# Mutations in a nanobody designed against a bacterial addiction module antidote protein

The starting design was a 112-residue nanobody (VHH) that sat against a largely helical surface of a bacterial addiction module antidote protein.

Target sequence: MSKKVKAAASWNMQERLYEDLRDPSYAAAYVNDALLEGDEVVFKTAVADVIRARGVGKVAEAAGINRVTIFKTLKPETRTSFTTYHSLLTACGIDFATRPMKPRPRSRSAHK

Starting nanobody: EVQLVESGGGLVQAGGSLRLSCVASGINISNDILAWYRQPPGNERDWVATIVDSVTLYADSVKGRFTVSRDNAKNTLYLQMNSLEPEDTATYYCWDFHYDIWGQGTLVTVSS

Structure prediction before any mutation:
Amino acid sequence: MSKKVKAAASWNMQERLYEDLRDPSYAAAYVNDALLEGDEVVFKTAVADVIRARGVGKVAEAAGINRVTIFKTLKPETRTSFTTYHSLLTACGIDFATRPMKPRPRSRSAHK
Amino acid sequence: EVQLVESGGGLVQAGGSLRLSCVASGINISNDILAWYRQPPGNERDWVATIVDSVTLYADSVKGRFTVSRDNAKNTLYLQMNSLEPEDTATYYCWDFHYDIWGQGTLVTVSS
């Protein structure tokens, strides 16, 4: 991995992303897209991005949990409960909601 | 420009010791969550140790052998590795949680 070049490029992209994520509507869509992937690592990464954009200290205060707990929760290898994700996202101003799946496009066999 | 640069890796015999350094530039690491990860050859990156304020955390496999510390005056994170085992062979990376940036890594090889 060419870390020096990738680190510099990643920093610029992350700053732009974090600016966008400070908007609650953008952050909610971002997390929802990750949730729809169905992969916990993708979802956790998105949650971590929102927390970083808000500031881990501010999220910790709002969620009533310490910074060590946030770190442990967001490690890629940690299994994290729904309740914990809910608390973190609520502290970031994001509500959970469900909606019905969109209908699949009709196939030729559907007219049978 | 924000960078983390690891150094201090090398070849060491089993039972030996090694001290890794991670020098930060472009950011002040004094109040950041900082961690060491390692990537064994052909494997995924594994968490090793974390420092949050004055609290240190360790993976079970390294407890009692590794010590993470920080020198704020030098803007440097350290990993003291004692009683090294061949299973500790890996590329070691430092990581800053807040900025989500990685160093380029330093290779540690432990021979039996």

Residues are numbered sequentially along each chain, without an antibody numbering scheme. The nanobody's CDR1 and CDR2 lay against the helix carrying target Arg67, Val68 and Phe71, helped by framework Trp47. CDR3 stretched from Phe71 across target Arg52 and Val56 to Trp11 and Gln14. All structures and effects described here were computed by a structure prediction model, not measured, and real binding may differ.

Every mutation was made in the nanobody, and each round was built on and compared with the running best, initially the starting design.

## The Arg67 helix and the CDR3 edge

Round 1 put threonine in place of CDR2 Val52, which rested against target Arg67 and Val68. Predicted binding was much weaker, and the model could not place the variant reliably. Threonine is shaped like valine but swaps a methyl for a hydroxyl, which suggested that this spot needed a nonpolar surface.

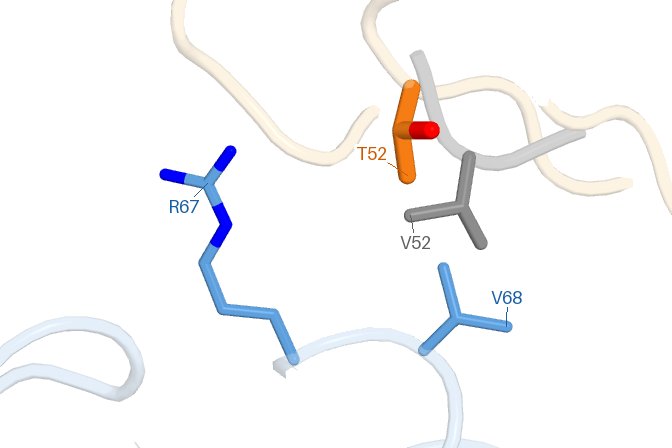
Threonine in place of Val52 near target Arg67 and Val68, with the old side chain gray, the new one orange and target residues blue. Only one of the repeated predictions is pictured each time, with dashes for its possible hydrogen bonds; some don't hold up in repeat predictions, and the text doesn't count them.

Round 2 combined glutamate in place of Asp32, asparagine in place of Asp53 and serine in place of Phe97. Asp32 grazed target Arg67, and Asp53 formed a salt bridge with it. Phe97 packed against target Arg52, Val56 and Leu74, with a backbone hydrogen bond to Arg52. The variant underperformed badly in silico and had no trustworthy pose. Losing either the charge pair or the aromatic ring could have been responsible.

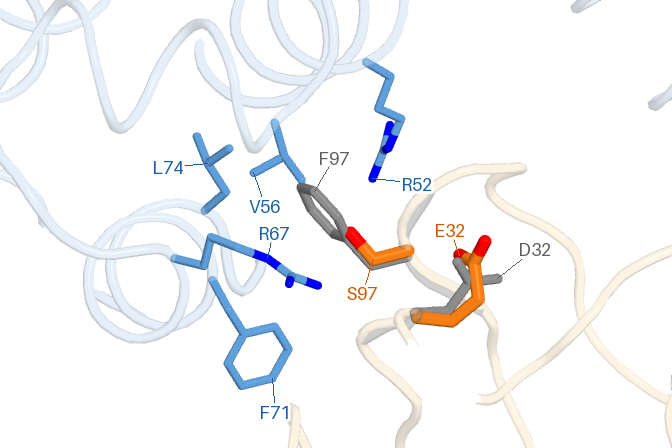
Serine at 97 and glutamate at 32, overlaid on the earlier pose with target Arg52, Val56, Arg67, Phe71 and Leu74.

Round 3 tested phenylalanine in place of CDR3 His98, which only brushed target Tyr18 and Arg52. Predicted affinity decreased sharply, leaving the binding mode uncertain. Such light contacts did not explain the loss, though a larger, nonpolar ring may have suited the loop poorly.

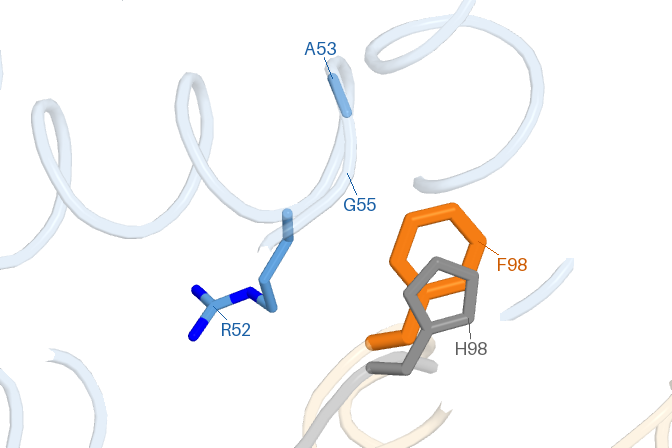
Phenylalanine in place of His98, with target Arg52, Ala53 and Gly55.

In round 4, glutamine was placed at the end of CDR3 in place of Ile101, a residue in marginal contact with target Trp11. By the model, the variant was less likely to bind, and its position was unresolved. Isoleucine may have offered nonpolar support to the loop that glutamine could not.

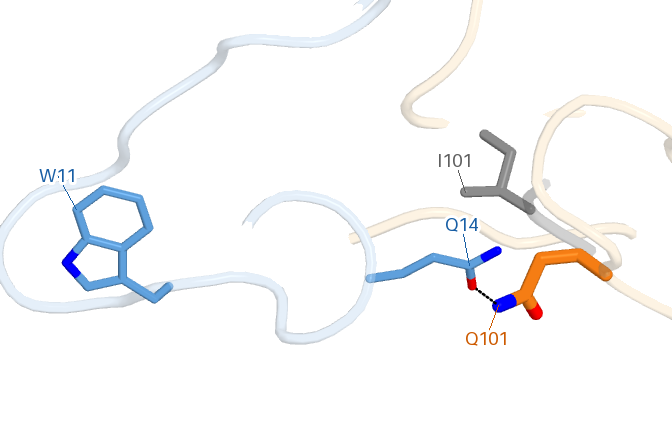
Glutamine in place of Ile101, near target Trp11 and Gln14.

Round 5 introduced proline in place of Ile33, leucine in place of Phe97 and glutamate in place of Asp100. Ile33 touched target Phe71, and Phe97 lay against target Arg52, Val56 and Leu74. Asp100 hydrogen-bonded to target Gln14 and formed a salt bridge with Arg52, close to the like-charged Asp49. The set was expected to reduce affinity greatly, and no dependable complex emerged. Proline may have distorted its strand, or leucine underfilled the ring's site, but the effects were inseparable.

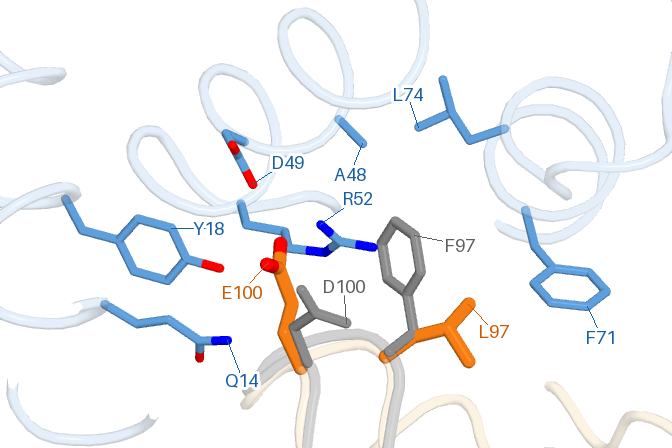
Glutamate at 100 and leucine at 97, overlaid on the earlier pose with target residues including Gln14, Asp49, Arg52 and Leu74.

Round 6 used glycine in place of Asn31, asparagine in place of Asp32 and valine in place of Leu57. The backbone of Asn31 hydrogen-bonded to target Arg67, Asp32 skimmed that arginine, and Leu57 leaned on target Phe71 and Lys72. Predicted binding was weaker, with no clear docking position. A looser CDR1, a lost negative charge and a shorter side chain at 57 were all possible causes.

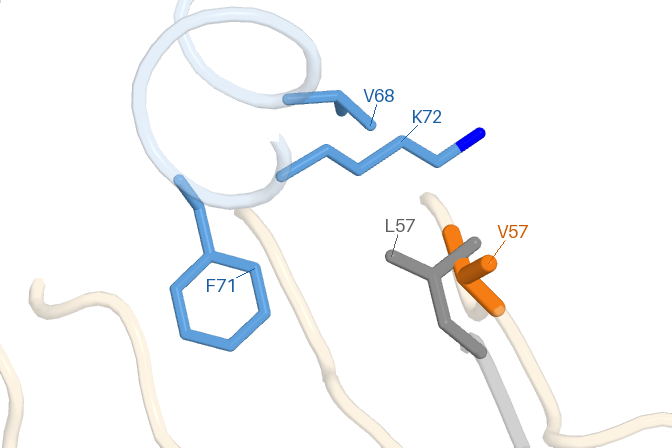
Valine in place of Leu57, with target Val68, Phe71 and Lys72.

## CDR3 around Arg52

Round 7 put asparagine in place of Asp100, the residue that engaged target Gln14 and Arg52 while lying near Asp49. Predicted affinity increased greatly, and the variant became the running best. Asn100 still packed against Arg52, without the salt bridge or the side contact to Gln14. Nanobody Phe97 traded its packing on Arg52 for target Phe71, and His98 reached target Val56. Relief of repulsion from Asp49, or the resettling of the loop, may have helped in this background.

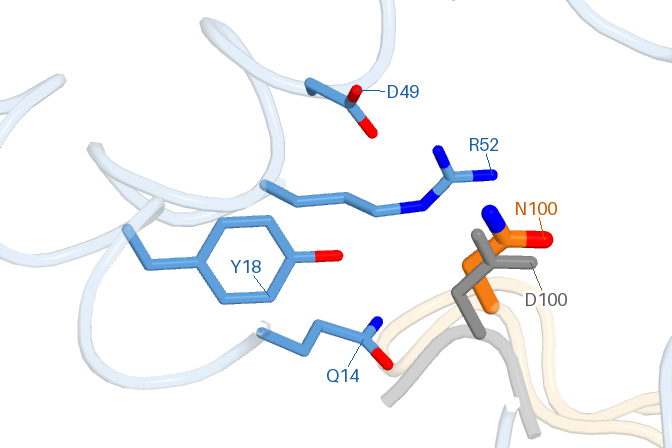
Asparagine in place of Asp100, among target Gln14, Tyr18, Asp49 and Arg52.

Round 8 placed tyrosine in place of Phe97, valine in place of Tyr99 and lysine in place of Asn100. Phe97 now lay against target Val56, Phe71 and Leu74, and Asn100 against Arg52. Tyr99 packed on target Trp11 and made a backbone hydrogen bond to Gln14. The model judged binding far less likely and gave no reliable pose. A hydroxyl in a nonpolar site or a positive charge beside Arg52 could each have been costly.

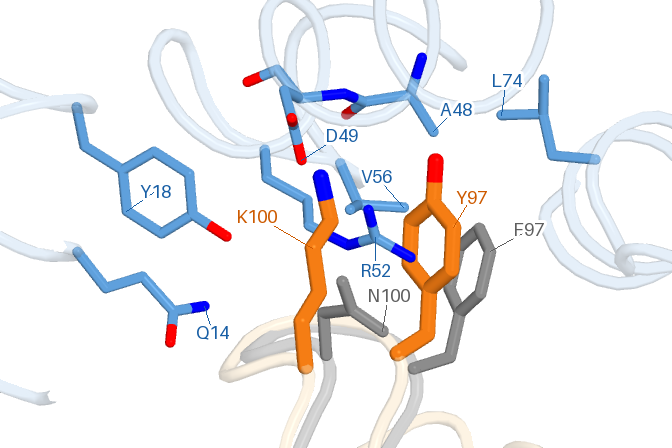
Tyrosine at 97 and lysine at 100, overlaid on the earlier pose with target residues including Asp49, Arg52, Val56 and Leu74.

## The surface from Val56 to Phe71

Round 9 brought tyrosine in place of Thr50, asparagine in place of His98 and isoleucine in place of Tyr99. The old residues touched target Phe71, Val56 and Trp11, respectively. Predicted affinity was essentially unchanged, so the running best was retained. Tyr50 spread over target Val68, Phe71 and Lys72, while nanobody Trp47 and Leu57 lost contacts there. Asn98 kept Val56, and Ile99 kept Trp11 while its backbone bonded to target Tyr18 instead of Gln14. Gains and losses may have cancelled.

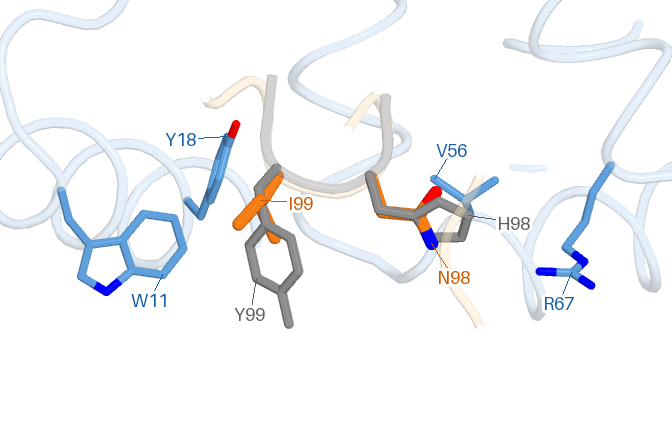
Isoleucine at 99 and asparagine at 98, with target Trp11, Tyr18, Val56 and Arg67.

Round 10 combined glycine in place of Ser30, isoleucine in place of Leu57 and aspartate in place of His98. Ser30 had no persistent target contact, Leu57 now touched target Val68 and Lys72, and His98 touched Val56. This variant strongly outperformed the running best in silico and replaced it, carrying all three mutations forward. Ile57 added target Phe71 to its contacts, Asp98 stayed against Val56, and Gly30 remained out of steady contact. Fuller packing on the helix was a plausible contribution, although no mutation was tested alone.

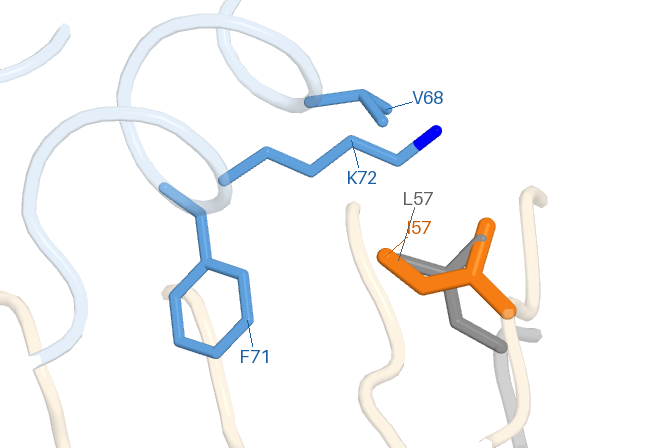
Isoleucine in place of Leu57, against target Val68, Phe71 and Lys72.

Round 11 tried aspartate in place of Asn31, threonine in place of Asp53 and tyrosine in place of Phe97. The first two bound target Arg67, through a backbone hydrogen bond and a salt bridge, while Phe97 met target Val56, Phe71 and Leu74. Predicted binding was far weaker, and the pose was uncertain. As in round 2, Asp53 and Phe97 were lost together, so either might have mattered.

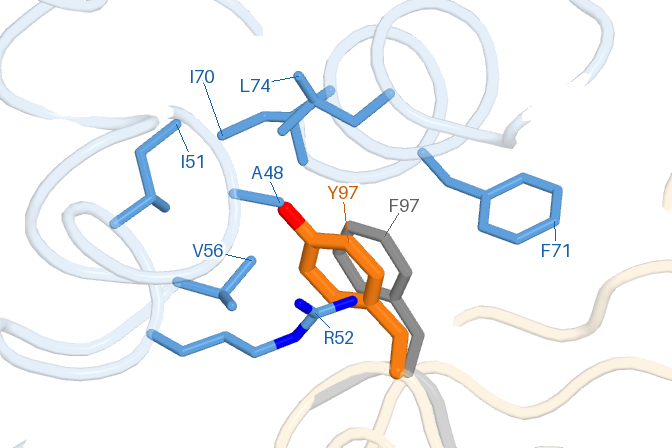
Tyrosine in place of Phe97, overlaid on the earlier pose with target residues including Arg52, Val56, Phe71 and Leu74.

Round 12 put serine in place of Trp95, a CDR3 residue packed against target Phe71 and Pro76. The mutation was expected to reduce affinity. Ser95 made no lasting contact, and framework Tyr37 lost its hydrogen bond and packing with target Glu77, although Phe97 regained packing on Arg52. Removing the large ring probably left a gap beside Phe71.

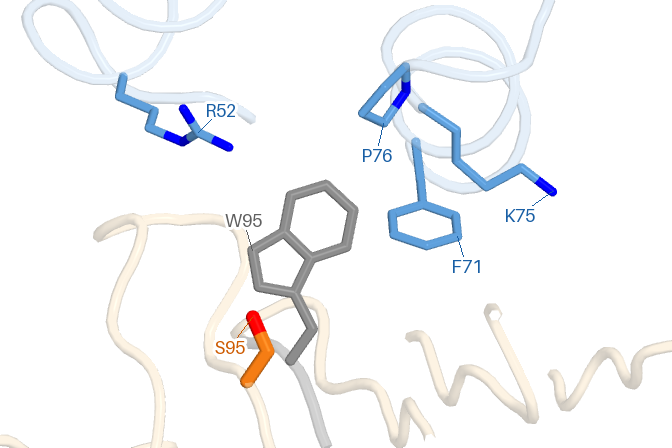
Serine in place of Trp95, with target Arg52, Phe71, Lys75 and Pro76.

## CDR3 between Arg52 and Trp11

Round 13 restored aspartate in place of Asn100, which rested on target Arg52. Predicted affinity held about level, and asparagine was kept. The salt bridge to Arg52 returned along with the proximity to Asp49, and the two may have offset each other. The large gain of round 7 thus seemed to depend on the surrounding sequence.

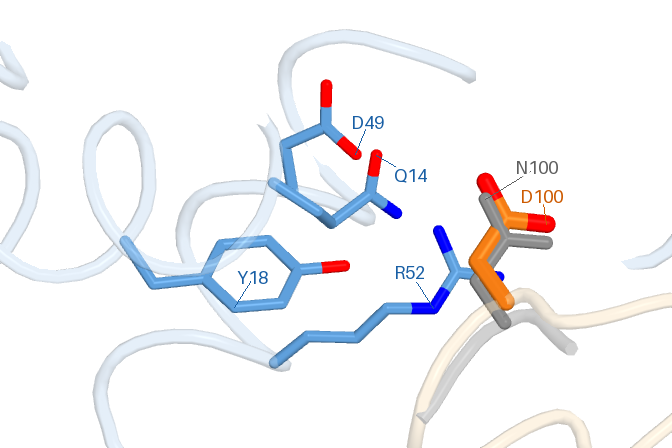
Aspartate in place of Asn100, among target Gln14, Tyr18, Asp49 and Arg52.

Round 14 tested tryptophan in place of Tyr99, which packed on target Trp11 and bonded to Gln14 through its backbone. The variant performed comparably in silico and was not adopted. Trp99 preserved both interactions and also reached target Tyr18, but the extra surface apparently added little.

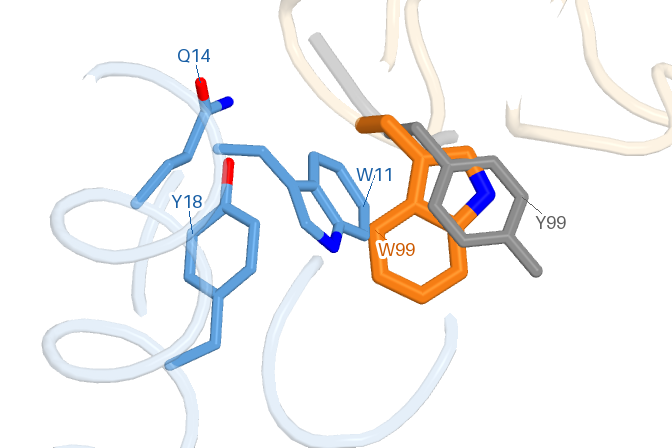
Tryptophan in place of Tyr99, with target Trp11, Gln14 and Tyr18.

Round 15 used phenylalanine in place of Tyr99, with the same starting contacts. By the model, binding was about as likely as before, and tyrosine stayed. Phe99 lost the Trp11 packing but kept the Gln14 bond, suggesting that neither that packing nor the hydroxyl was essential.

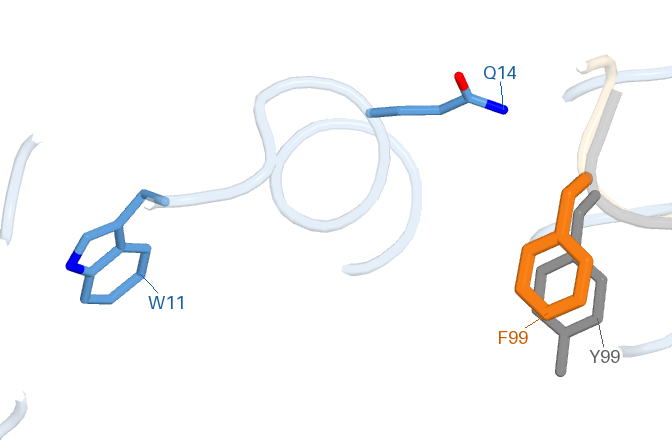
Phenylalanine in place of Tyr99, near target Trp11 and Gln14.

## CDR1 and CDR2 along the Phe71 helix

Round 16 introduced phenylalanine in place of Ile33, proline in place of Ile57 and arginine in place of Tyr99. Ile33 touched target Arg67 and Phe71, Ile57 covered Val68, Phe71 and Lys72, and Tyr99 met Trp11 and Gln14. Predicted affinity decreased steeply. Phe33 gained target Val56 and Ile70, but Pro57 only grazed Lys72 and Arg99 kept just the backbone bond. Lost packing at 57 was a likely contributor, though crowding at 33 or the new charge could not be excluded.

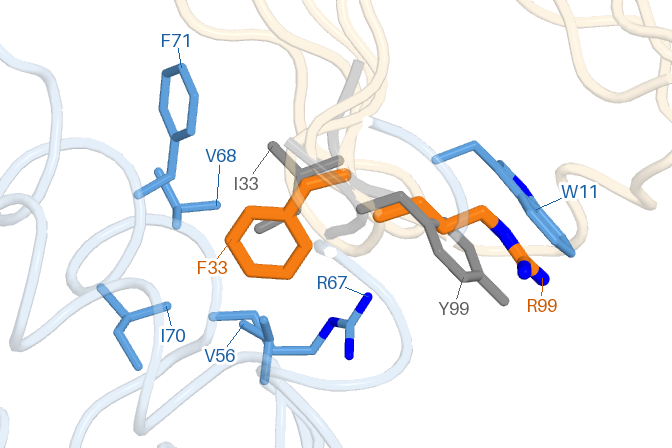
Phenylalanine at 33 and arginine at 99, with target residues including Trp11, Val56, Ile70 and Phe71.

Round 17 combined valine in place of Asn31, valine in place of Thr50 and serine in place of Val52. Asn31 bonded to target Arg67 through its backbone, Thr50 touched Phe71, and Val52 packed on Arg67 and Val68. The variant underperformed by a wide margin in silico. Both new valines preserved the old contacts, whereas Ser52 exchanged its packing for a hydrogen bond to Arg67. Nanobody Asp53 lost its salt bridge, Trp47 and Ile57 left Phe71, and Asp46 neared the like-charged target Glu77. Together with round 1, this pointed to a polar residue at 52 as a probable cause.

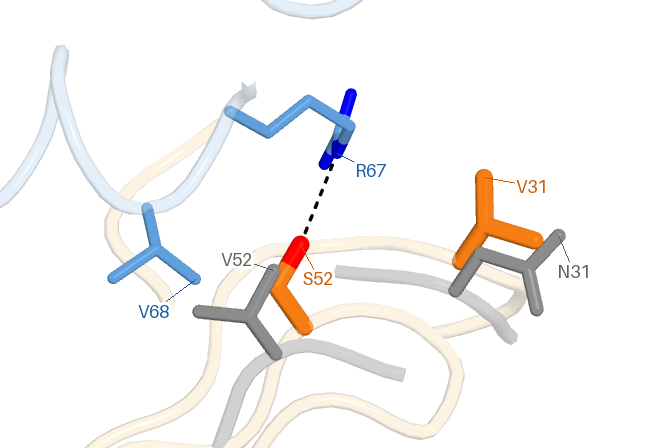
Serine at 52 and valine at 31, with target Arg67 and Val68.

## The resulting interface

The best design overall came from round 10 and carried Gly30, Ile57, Asp98 and Asn100. Its interface was modelled with confidence, and its predicted binding was far stronger than that of the starting design.

Final nanobody: EVQLVESGGGLVQAGGSLRLSCVASGINIGNDILAWYRQPPGNERDWVATIVDSVTIYADSVKGRFTVSRDNAKNTLYLQMNSLEPEDTATYYCWDFDYNIWGQGTLVTVSS

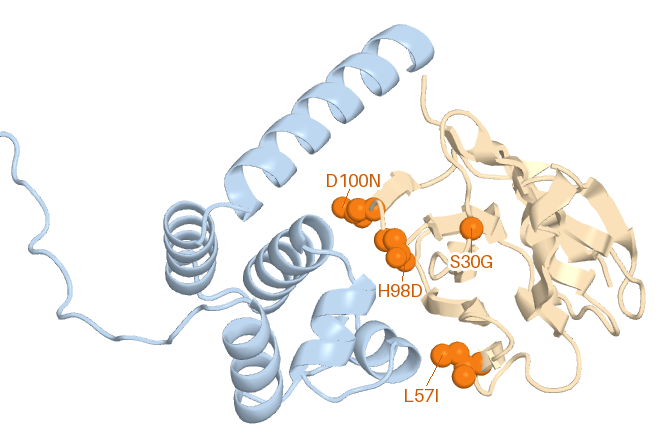
The final complex, with the target pale blue, the nanobody pale orange and side chains that differ from the start as orange spheres.

The predictions favored a nonpolar cradle around target Phe71, built from nanobody Ile33, Trp47, Ile57, Trp95 and Phe97. Single mutations supported a bulky ring at 95, valine at 52 against target Arg67 and Val68, and isoleucine at 101 near Trp11. Keeping Phe97 and the Asp53 salt bridge to Arg67 also looked prudent, although both were changed only in combinations.

Near target Arg52 and Asp49, asparagine at 100 matched or exceeded aspartate in predicted affinity, depending on background. Position 98 accepted polar or acidic side chains, and position 99 tolerated all three large aromatics. The predictions disfavored polar residues at 52 and 101, serine at 95, phenylalanine at 98 and, less certainly, proline at 33 or 57.